The binder, a nanobody, covers a patch of a thioredoxin family protein from Cyanophyceae where short stretches of helix meet several loops, along with part of the target's arginine-rich N-terminal segment. The structures described here, and every change in binding, are computational predictions and have not been observed in experiment.

The target sequence is: MTGRSQRRRTFLMASGGLASFLVGMGSLQQSRAAEMGKRMPEFAGIDTWLNSEPLTMKGLRGQVVGVQFWTFGCINCQRTLPHITSLYDTYADQGFVLVGVHTPEFPHERDLGNIEKAMQKWQIRYPVAVDNQFRTWRAYNNRYWPHLFLADRSGILRFDHIGEGRYGDIQRAVELLLQLNSAPQG

The starting binder is: EVQLVESGGGLVQPGGSLRLSCTTSTSIFGDFNNGWYRQAPGKQRELVASILVSGLTFYADSMKGRFTISRDNARNTVFLEMNNLTTEDTAVYYCNALLQTDEYDVYEYWGQGTQVTVSS

Folding the sequences together gives this model.
Amino acid sequence: MTGRSQRRRTFLMASGGLASFLVGMGSLQQSRAAEMGKRMPEFAGIDTWLNSEPLTMKGLRGQVVGVQFWTFGCINCQRTLPHITSLYDTYADQGFVLVGVHTPEFPHERDLGNIEKAMQKWQIRYPVAVDNQFRTWRAYNNRYWPHLFLADRSGILRFDHIGEGRYGDIQRAVELLLQLNSAPQG
Amino acid sequence: EVQLVESGGGLVQPGGSLRLSCTTSTSIFGDFNNGWYRQAPGKQRELVASILVSGLTFYADSMKGRFTISRDNARNTVFLEMNNLTTEDTAVYYCNALLQTDEYDVYEYWGQGTQVTVSS
């Protein structure tokens, strides 16, 4: 019934081993993980952006922001992509920004050509931040692929979901967050 | 219990072709990625080709144009077509499967390997 070898949460990049060395000074400021009710961390250490110019969470204030950690070889990511791309396509013109943070599990997932091939396959039109050095992954203290974070228009984390599923809840969360701050100015 | 069984290896002359097969020995259903890896004497195991659950394929640079990965999901079999072989392709070839069944955890399974020897 259960004799499964569980080998592959090896992408538990608790190999914050980089964090062990350099972090003594810097990462205390970066090691505040994405926490519900707190400001979502910035996109740390991203040299390459696809489908957009470089973005910052600070620059996205006023927008509802989704941040989705993924890698193209992840099976749960592959199952999730049709739903996440549809979510973006539906709400992008209403003030919803989605950023895919591509953090590799395997060496061939670091290759920009391979990432672009996957983006074409799934018709990904939203910005993608290439996180080959795991800097944004560690800034979020992320442990899983896929992992979706939703911030309100003030950049405050209001919803997150690990794995596939719950697409109705995700859609409702995006809709509610888009409605916030739409009240008349008084 | 999940077992992967490779077949199709053997001795071939330079310029020759082989087709490797990898069959799951029990019912392994659900979405999975497959890969072929190889390990030559004195070298590290390296990716040769992979095929994602979506059908998207990737190849190591040295194999592009000579090797083709494919999969028959109905037979739980993945293939590696190897053409224009050289002595540098001599290695033990392993297949693997990355499986996602019912959780966000990923399980990795490996075959025992099949020897490919390219020699005149």

Residues are numbered sequentially along each chain, without an antibody numbering scheme. At the outset, the binder's CDR1 lies by target G73, I75, Q78 and R79. CDR2 spans target F72, Q78 and the helix from N114 to W122, while CDR3 reaches target I75, N76, F106, Y144, I162 and the N-terminal segment. Each round makes one or more swaps in the running best, which is initially the starting binder.

The first round makes S54W in CDR2, where the serine rests against target W122 and hydrogen bonds through its backbone to target Q78. Following S54W, the complex is predicted to be less stable. The variant has no reliable placement on the target, so its contacts are unknown, but an indole may be too large for this site.

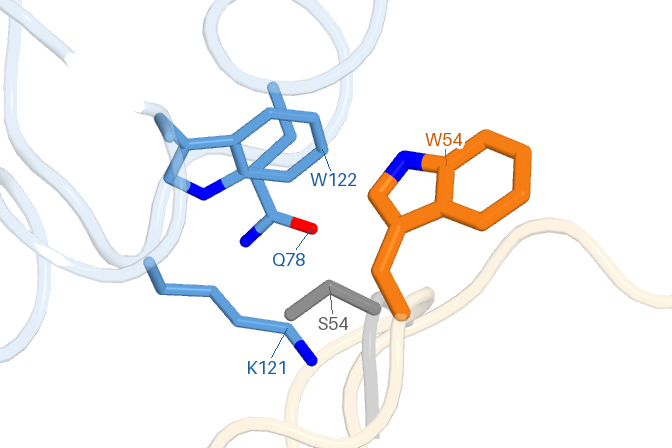
Binder swap S54W near target Q78, K121 and W122, with the old side chain gray, the new one orange and target residues blue. The close-ups each come from a single predicted structure, whose polar contacts are dashed; the description keeps to bonds found in a majority of the models.

Round two tries Y109I in CDR3, replacing a tyrosine that only grazes target R4. After Y109I, the predicted affinity is lower, and the binding position is uncertain. So light a contact hardly explains the loss; the ring may help to support the loop.

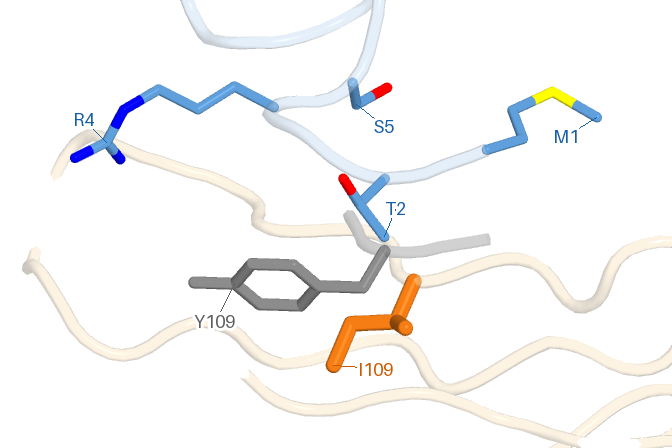
Binder swap Y109I with target M1, T2, R4 and S5.

Round three reverses a CDR3 charge with E108R, at a glutamate in faint contact with target S5. The complex bearing E108R is predicted to be looser than with the running best. No dependable arrangement emerges, though an added positive charge is plausibly repelled by the target's N-terminal arginines.

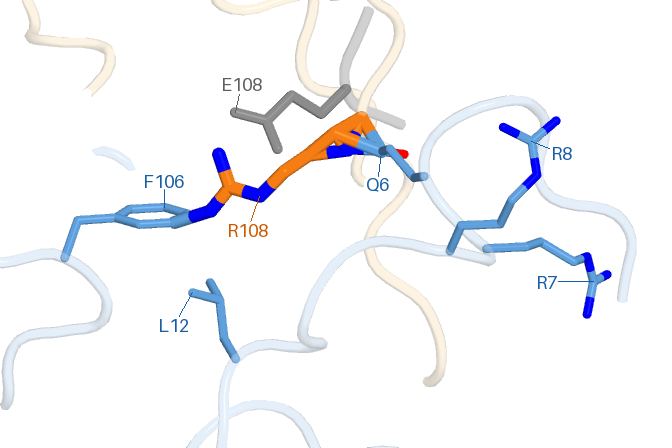
Binder swap E108R with target Q6, R7, R8, L12 and F106.

Round four combines V53L in CDR2 with V106I, Y107D and E108Q in CDR3. The backbone of V53 hydrogen bonds to target Q78, and Y107 lies against target R4 and Q6, hydrogen bonding to R4. V106 brushes target R7 and R9, and E108 brushes target S5. Together the swaps greatly weaken predicted binding and leave the binder's position unresolved. Losing the tyrosine's contacts is one possible cause, but the effects cannot be separated.

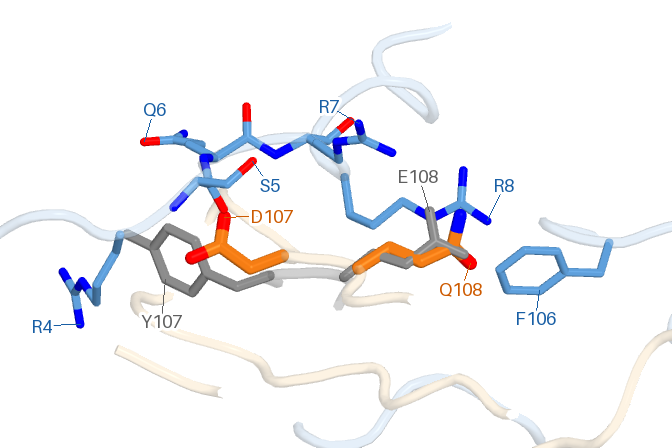
Binder swaps Y107D and E108Q, laid onto the earlier design's pose, with target R4 to R8 and F106.

Round five makes S50E in CDR2, where the serine just reaches target H108. With S50E in this binder, predicted binding goes down sharply, and no convincing complex is found. There may be too little room here for a longer side chain, particularly one whose charge would have to shed water.

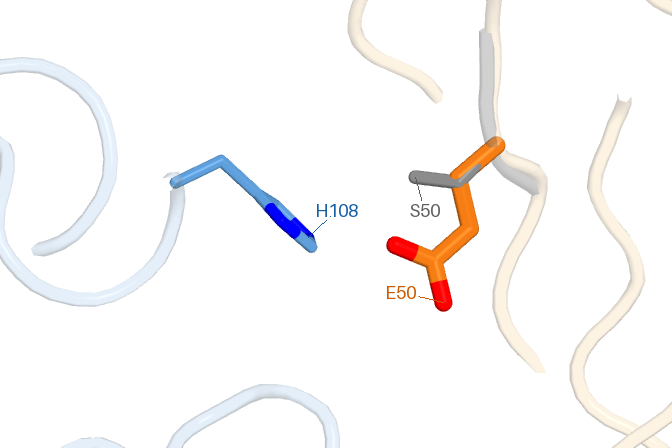
Binder swap S50E, laid onto the earlier design's pose, with target H108.

Round six tests V53I, at the CDR2 valine whose backbone hydrogen bonds to target Q78. Following V53I, the modelled complex is more stable. The isoleucine nestles against target I75 and Q78, and binder Q100 gains hydrogen bonds to the backbone of target I75 and N76. The extra carbon probably extends nonpolar contact while preserving valine's branched shape. V53I joins the running best.

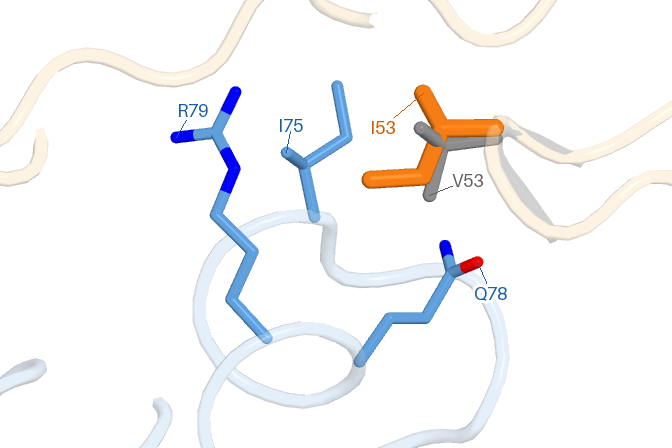
Binder swap V53I with target I75, Q78 and R79.

Round seven brings together L52M and F58I in CDR2 and Q100M and D105Y in CDR3. L52 lies against target F72, G73 and Q78, and F58 against target F72, N114 and K117. Q100 hydrogen bonds to the backbone of target I75 and N76, while D105 forms salt bridges with target R7 and R9. After these swaps, the predicted affinity is much lower, with no trustworthy placement. Methionine cannot replace the amide's hydrogen bonding, nor tyrosine the aspartate's charge, but the altered packing could equally be responsible.

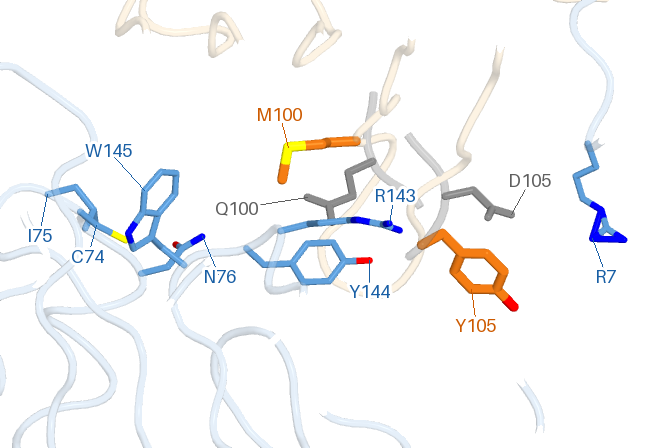
Binder swaps Q100M and D105Y with target R7, C74, I75, N76, R143, Y144 and W145.

Round eight makes F32M in CDR1 and L98I, E103P and V106T in CDR3. F32 skims target I75, L98 rests on target F106, E103 has no lasting contact, and V106 pairs backbone to backbone with target R8. The complex bearing these swaps is predicted to be far tighter than with the running best. M32 and I98 keep their predecessors' contacts, P103 settles against target I162 and G163, and T106 lightly meets target E105. Binder Q100 exchanges its hold on target N76 for a hydrogen bond to target E105, and binder D102 no longer sits near the like charge of target E164. Proline may stiffen the loop while adding nonpolar contact, although no swap can take sole credit. All are carried forward.

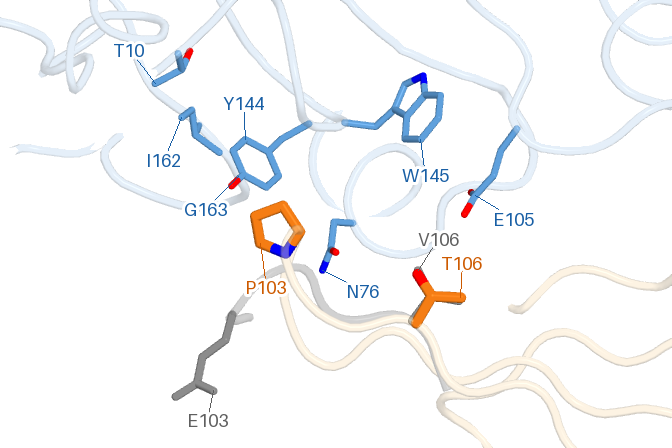
Binder swaps V106T and E103P with target T10, N76, E105, Y144, W145, I162 and G163.

Round nine combines S50M and F58I in CDR2 with D102G and Y104F in CDR3. S50 and D102 are marginal neighbors of target H108 and N76, respectively; F58 covers target F72, N114 and K117; and Y104 leans on target Y144. The set weakens predicted binding substantially. M50 and I58 both press against target H108, and I58 retains F72 and N114 but gives up K117. The G102 backbone hydrogen bonds to target N76, and F104 stays on target Y144. Binder S54 gains a backbone hydrogen bond to target K121, but binder L56 loses that lysine and binder Q100 loses target E105. Added bulk at 50 and the missing ring at 58 may unsettle CDR2, though neither is tested alone.

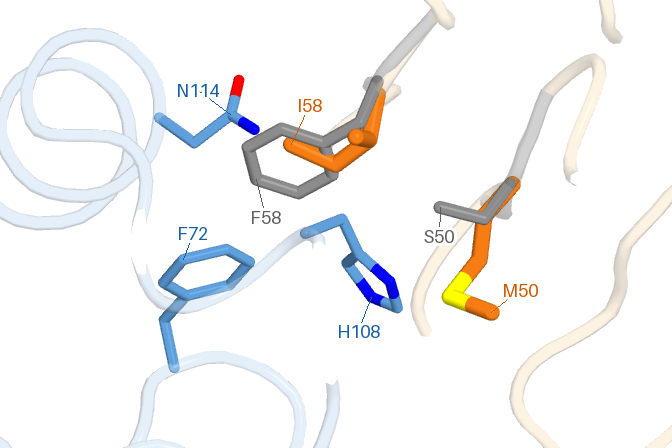
Binder swaps F58I and S50M, with the old binder laid onto the new pose, beside target F72, H108 and N114.

Round ten makes P103F, replacing the CDR3 proline that sits against target I162 and G163. With P103F, predicted binding goes down. The phenylalanine finds no steady partner, and the loss comes despite binder Y104 reaching target I162 and binder Q100 regaining a hydrogen bond to the backbone of target N76. This suggests that proline's compact shape or its restraint of the backbone matters more than hydrophobicity alone.

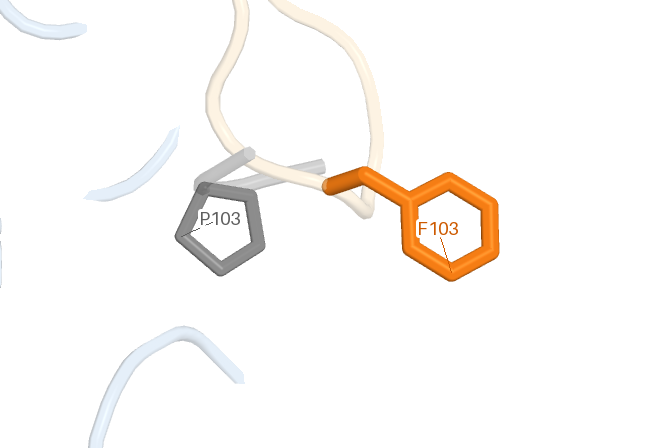
Binder swap P103F, with the old binder laid onto the new pose and no target residue close enough to be drawn.

Round eleven makes N33H in CDR1 and L99F, T101L and E108V in CDR3. N33 hydrogen bonds to target Q78 and the backbone of target G73, and lies against target I75. L99, T101 and E108 only graze target I75, N76 and F106, respectively. Following these swaps, the complex is predicted to be much less stable, and its geometry is unresolved. Histidine may fit the asparagine's polar site poorly, but the other swaps could also contribute.

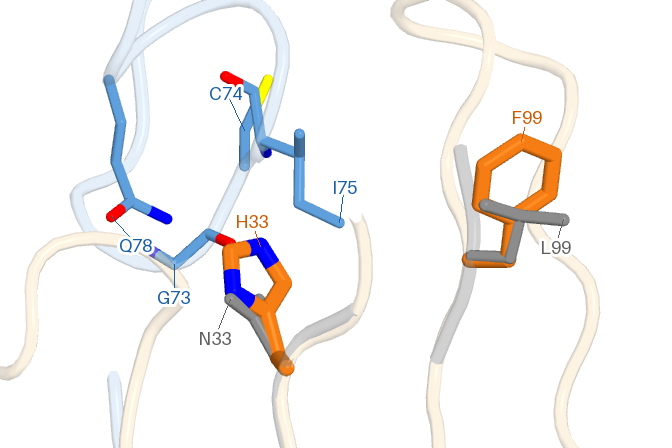
Binder swaps N33H and L99F, laid onto the earlier design's pose, with target G73, C74, I75 and Q78.

Round twelve tries N33L, L52P, L56P and D102W. N33 holds target G73 and Q78 by hydrogen bonds, L52 rests on target F72, G73 and Q78, L56 lies along target K117, A118 and K121, and D102 brushes target N76. After these swaps, the computed affinity is far lower, and the binder cannot be placed with assurance. The prolines could distort CDR2 as well as remove leucine packing, and leucine at 33 has no side-chain hydrogen bonds to offer.

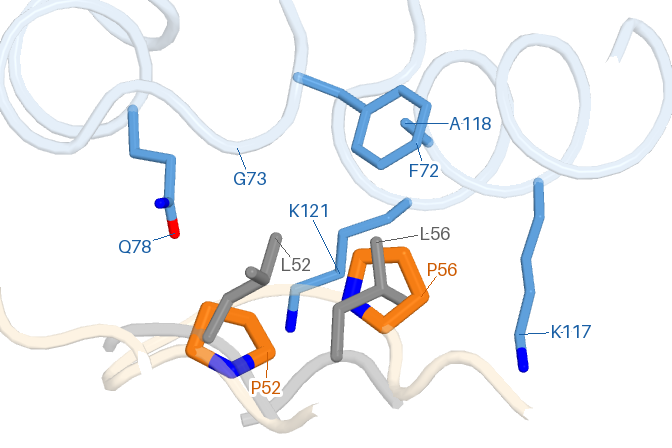
Binder swaps L56P and L52P, laid onto the earlier design's pose, with target F72, G73, Q78, K117, A118 and K121.

Round thirteen combines F58L, Q100I, T106Y and E108I. F58 covers target F72, N114 and K117, and Q100 hydrogen bonds to target E105 and the backbone of target I75. T106 and E108 make glancing contact with target E105 and F106, respectively. The complex bearing this set is predicted to be much looser than with the running best, and no clear binding mode appears. As in round seven, the ring at 58 and the amide at 100 disappear together, so either or both may matter, as may the other swaps.

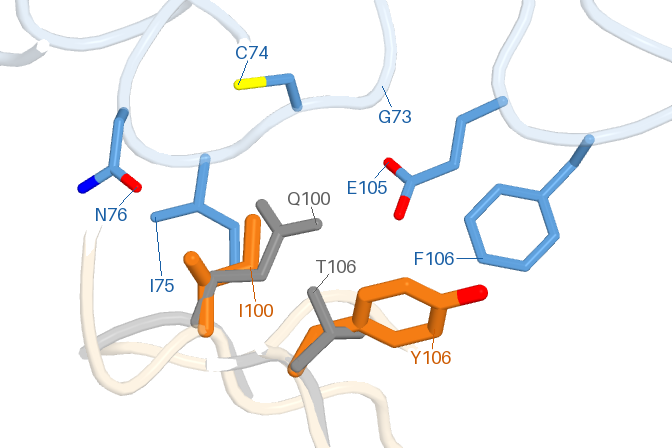
Binder swaps T106Y and Q100I, laid onto the earlier design's pose, with target G73 to N76, E105 and F106.

Round fourteen makes N33V alone, at the CDR1 asparagine that meets target G73, I75 and Q78. N33V severely weakens predicted binding, leaving no credible placement. Valine is similar in size but cannot hydrogen bond through its side chain. Taken with the histidine and leucine variants, this suggests that the site needs both the polarity and the shape of a small amide.

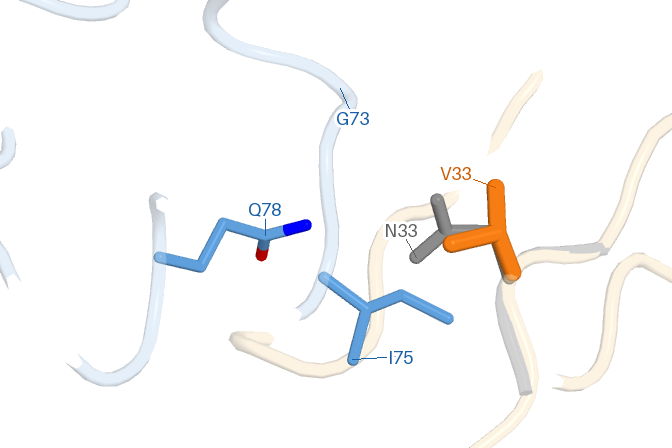
Binder swap N33V, laid onto the earlier design's pose, with target G73, I75 and Q78.

Round fifteen makes I28F at a CDR1 position with no persistent target contact. With I28F, predicted binding goes up. The phenylalanine also stays clear of the target, while binder framework residues R45 and Y94 now meet target M1. These contacts do not readily explain the gain, which may arise indirectly through the shape of CDR1. I28F enters the running best.

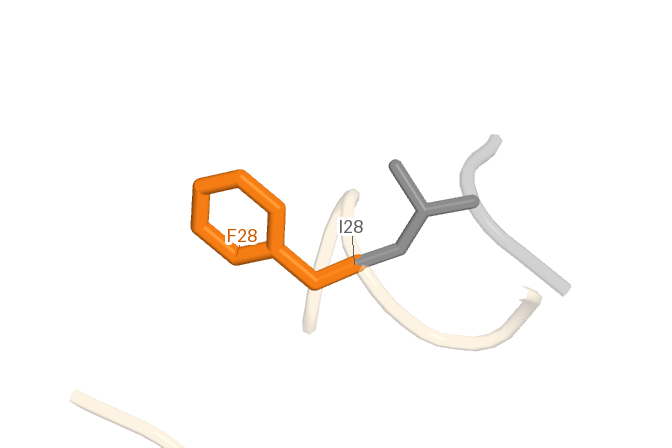
Binder swap I28F, with no target residue close enough to be drawn.

Round sixteen tests D31Q in CDR1, where the aspartate forms a salt bridge with target R79. Following D31Q, the complex is predicted to be about equally stable. The glutamine only skims target I75 and R79, and the R45 and Y94 contacts with target M1 disappear. The salt bridge may be worth little because water competes for both charges. The running best keeps D31.

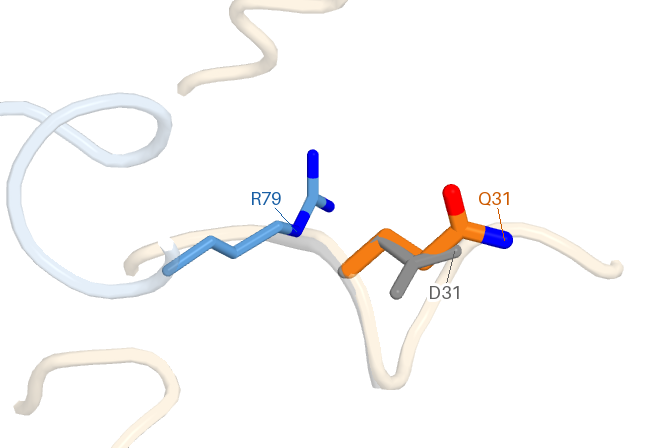
Binder swap D31Q with target R79.

Round seventeen makes E108S in CDR3. In the running best, this glutamate now pairs backbone to backbone with target S5 and forms a salt bridge with target R7. After E108S, the predicted affinity is lower. The serine merely brushes target T2, R4 and Q6, binder R45 and Y94 lose target M1, and binder D61 comes near the like charge of target D111. Without the acid, the basic N-terminal segment is probably held less securely.

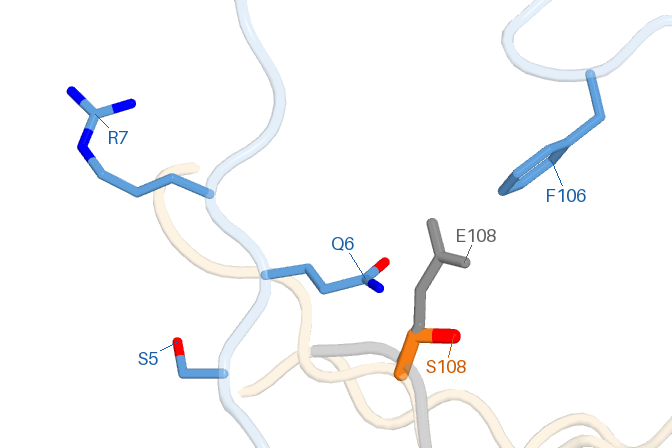
Binder swap E108S with target S5, Q6, R7 and F106.

Round eighteen tries E108H at the same glutamate, the partner of target S5 and R7. The complex bearing E108H is predicted to be looser than with the running best. Histidine lies against target F106, but the salt bridge and backbone pairing are gone, as are the R45 and Y94 contacts with target M1. Arginine, serine and histidine all lack the negative charge, which points to that charge as the useful feature.

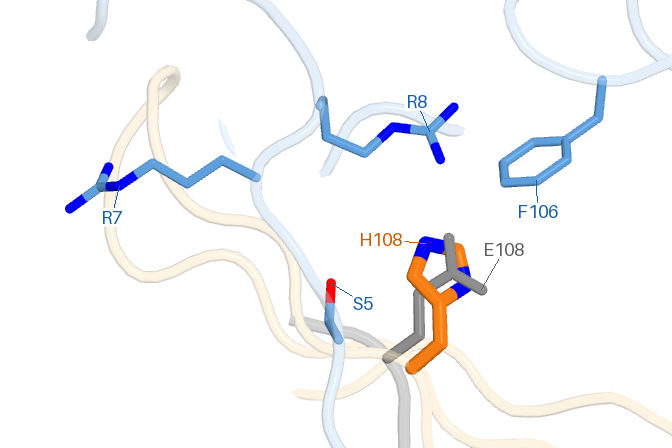
Binder swap E108H with target S5, R7, R8 and F106.

The best design overall is that of round fifteen, carrying I28F, F32M, V53I, L98I, E103P and V106T. It is predicted to bind far better than the starting binder, and its interface is modelled with confidence.

Its sequence is: EVQLVESGGGLVQPGGSLRLSCTTSTSFFGDMNNGWYRQAPGKQRELVASILISGLTFYADSMKGRFTISRDNARNTVFLEMNNLTTEDTAVYYCNAILQTDPYDTYEYWGQGTQVTVSS

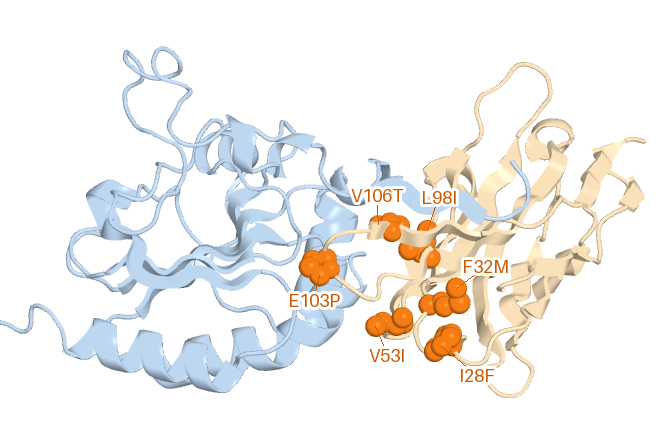
The whole final complex, with the target pale blue, the binder pale orange and side chains that differ from the start as orange spheres.

The predictions favor a binder that pairs close nonpolar packing with well-placed polar groups. Around target F72 to Q78, they favor a small amide at binder position 33 and isoleucine at 53, with small residues at 50 and 54. Binder L52, L56 and F58 cover target F72 and the adjoining helix, I98 meets target F106, and Q100 links target I75, N76 and E105, although these positions are either untested or changed only in groups.

In CDR3, the predictions favor proline at 103 against target I162 and G163, tyrosine over isoleucine at 109, and glutamate at 108 facing target R7. Binder residues 104 to 110 run alongside the target's N-terminal segment, with backbone hydrogen bonds and a salt bridge from binder D105 to target R8. Contacts with this segment shift between designs, so their details deserve caution. Phenylalanine at 28 appears to help indirectly, whereas the charge at 31 seems dispensable. The changes to avoid are a nonpolar residue at 33, a long or bulky one at 50 or 54, a large aromatic ring at 103, and loss of the acid at 108.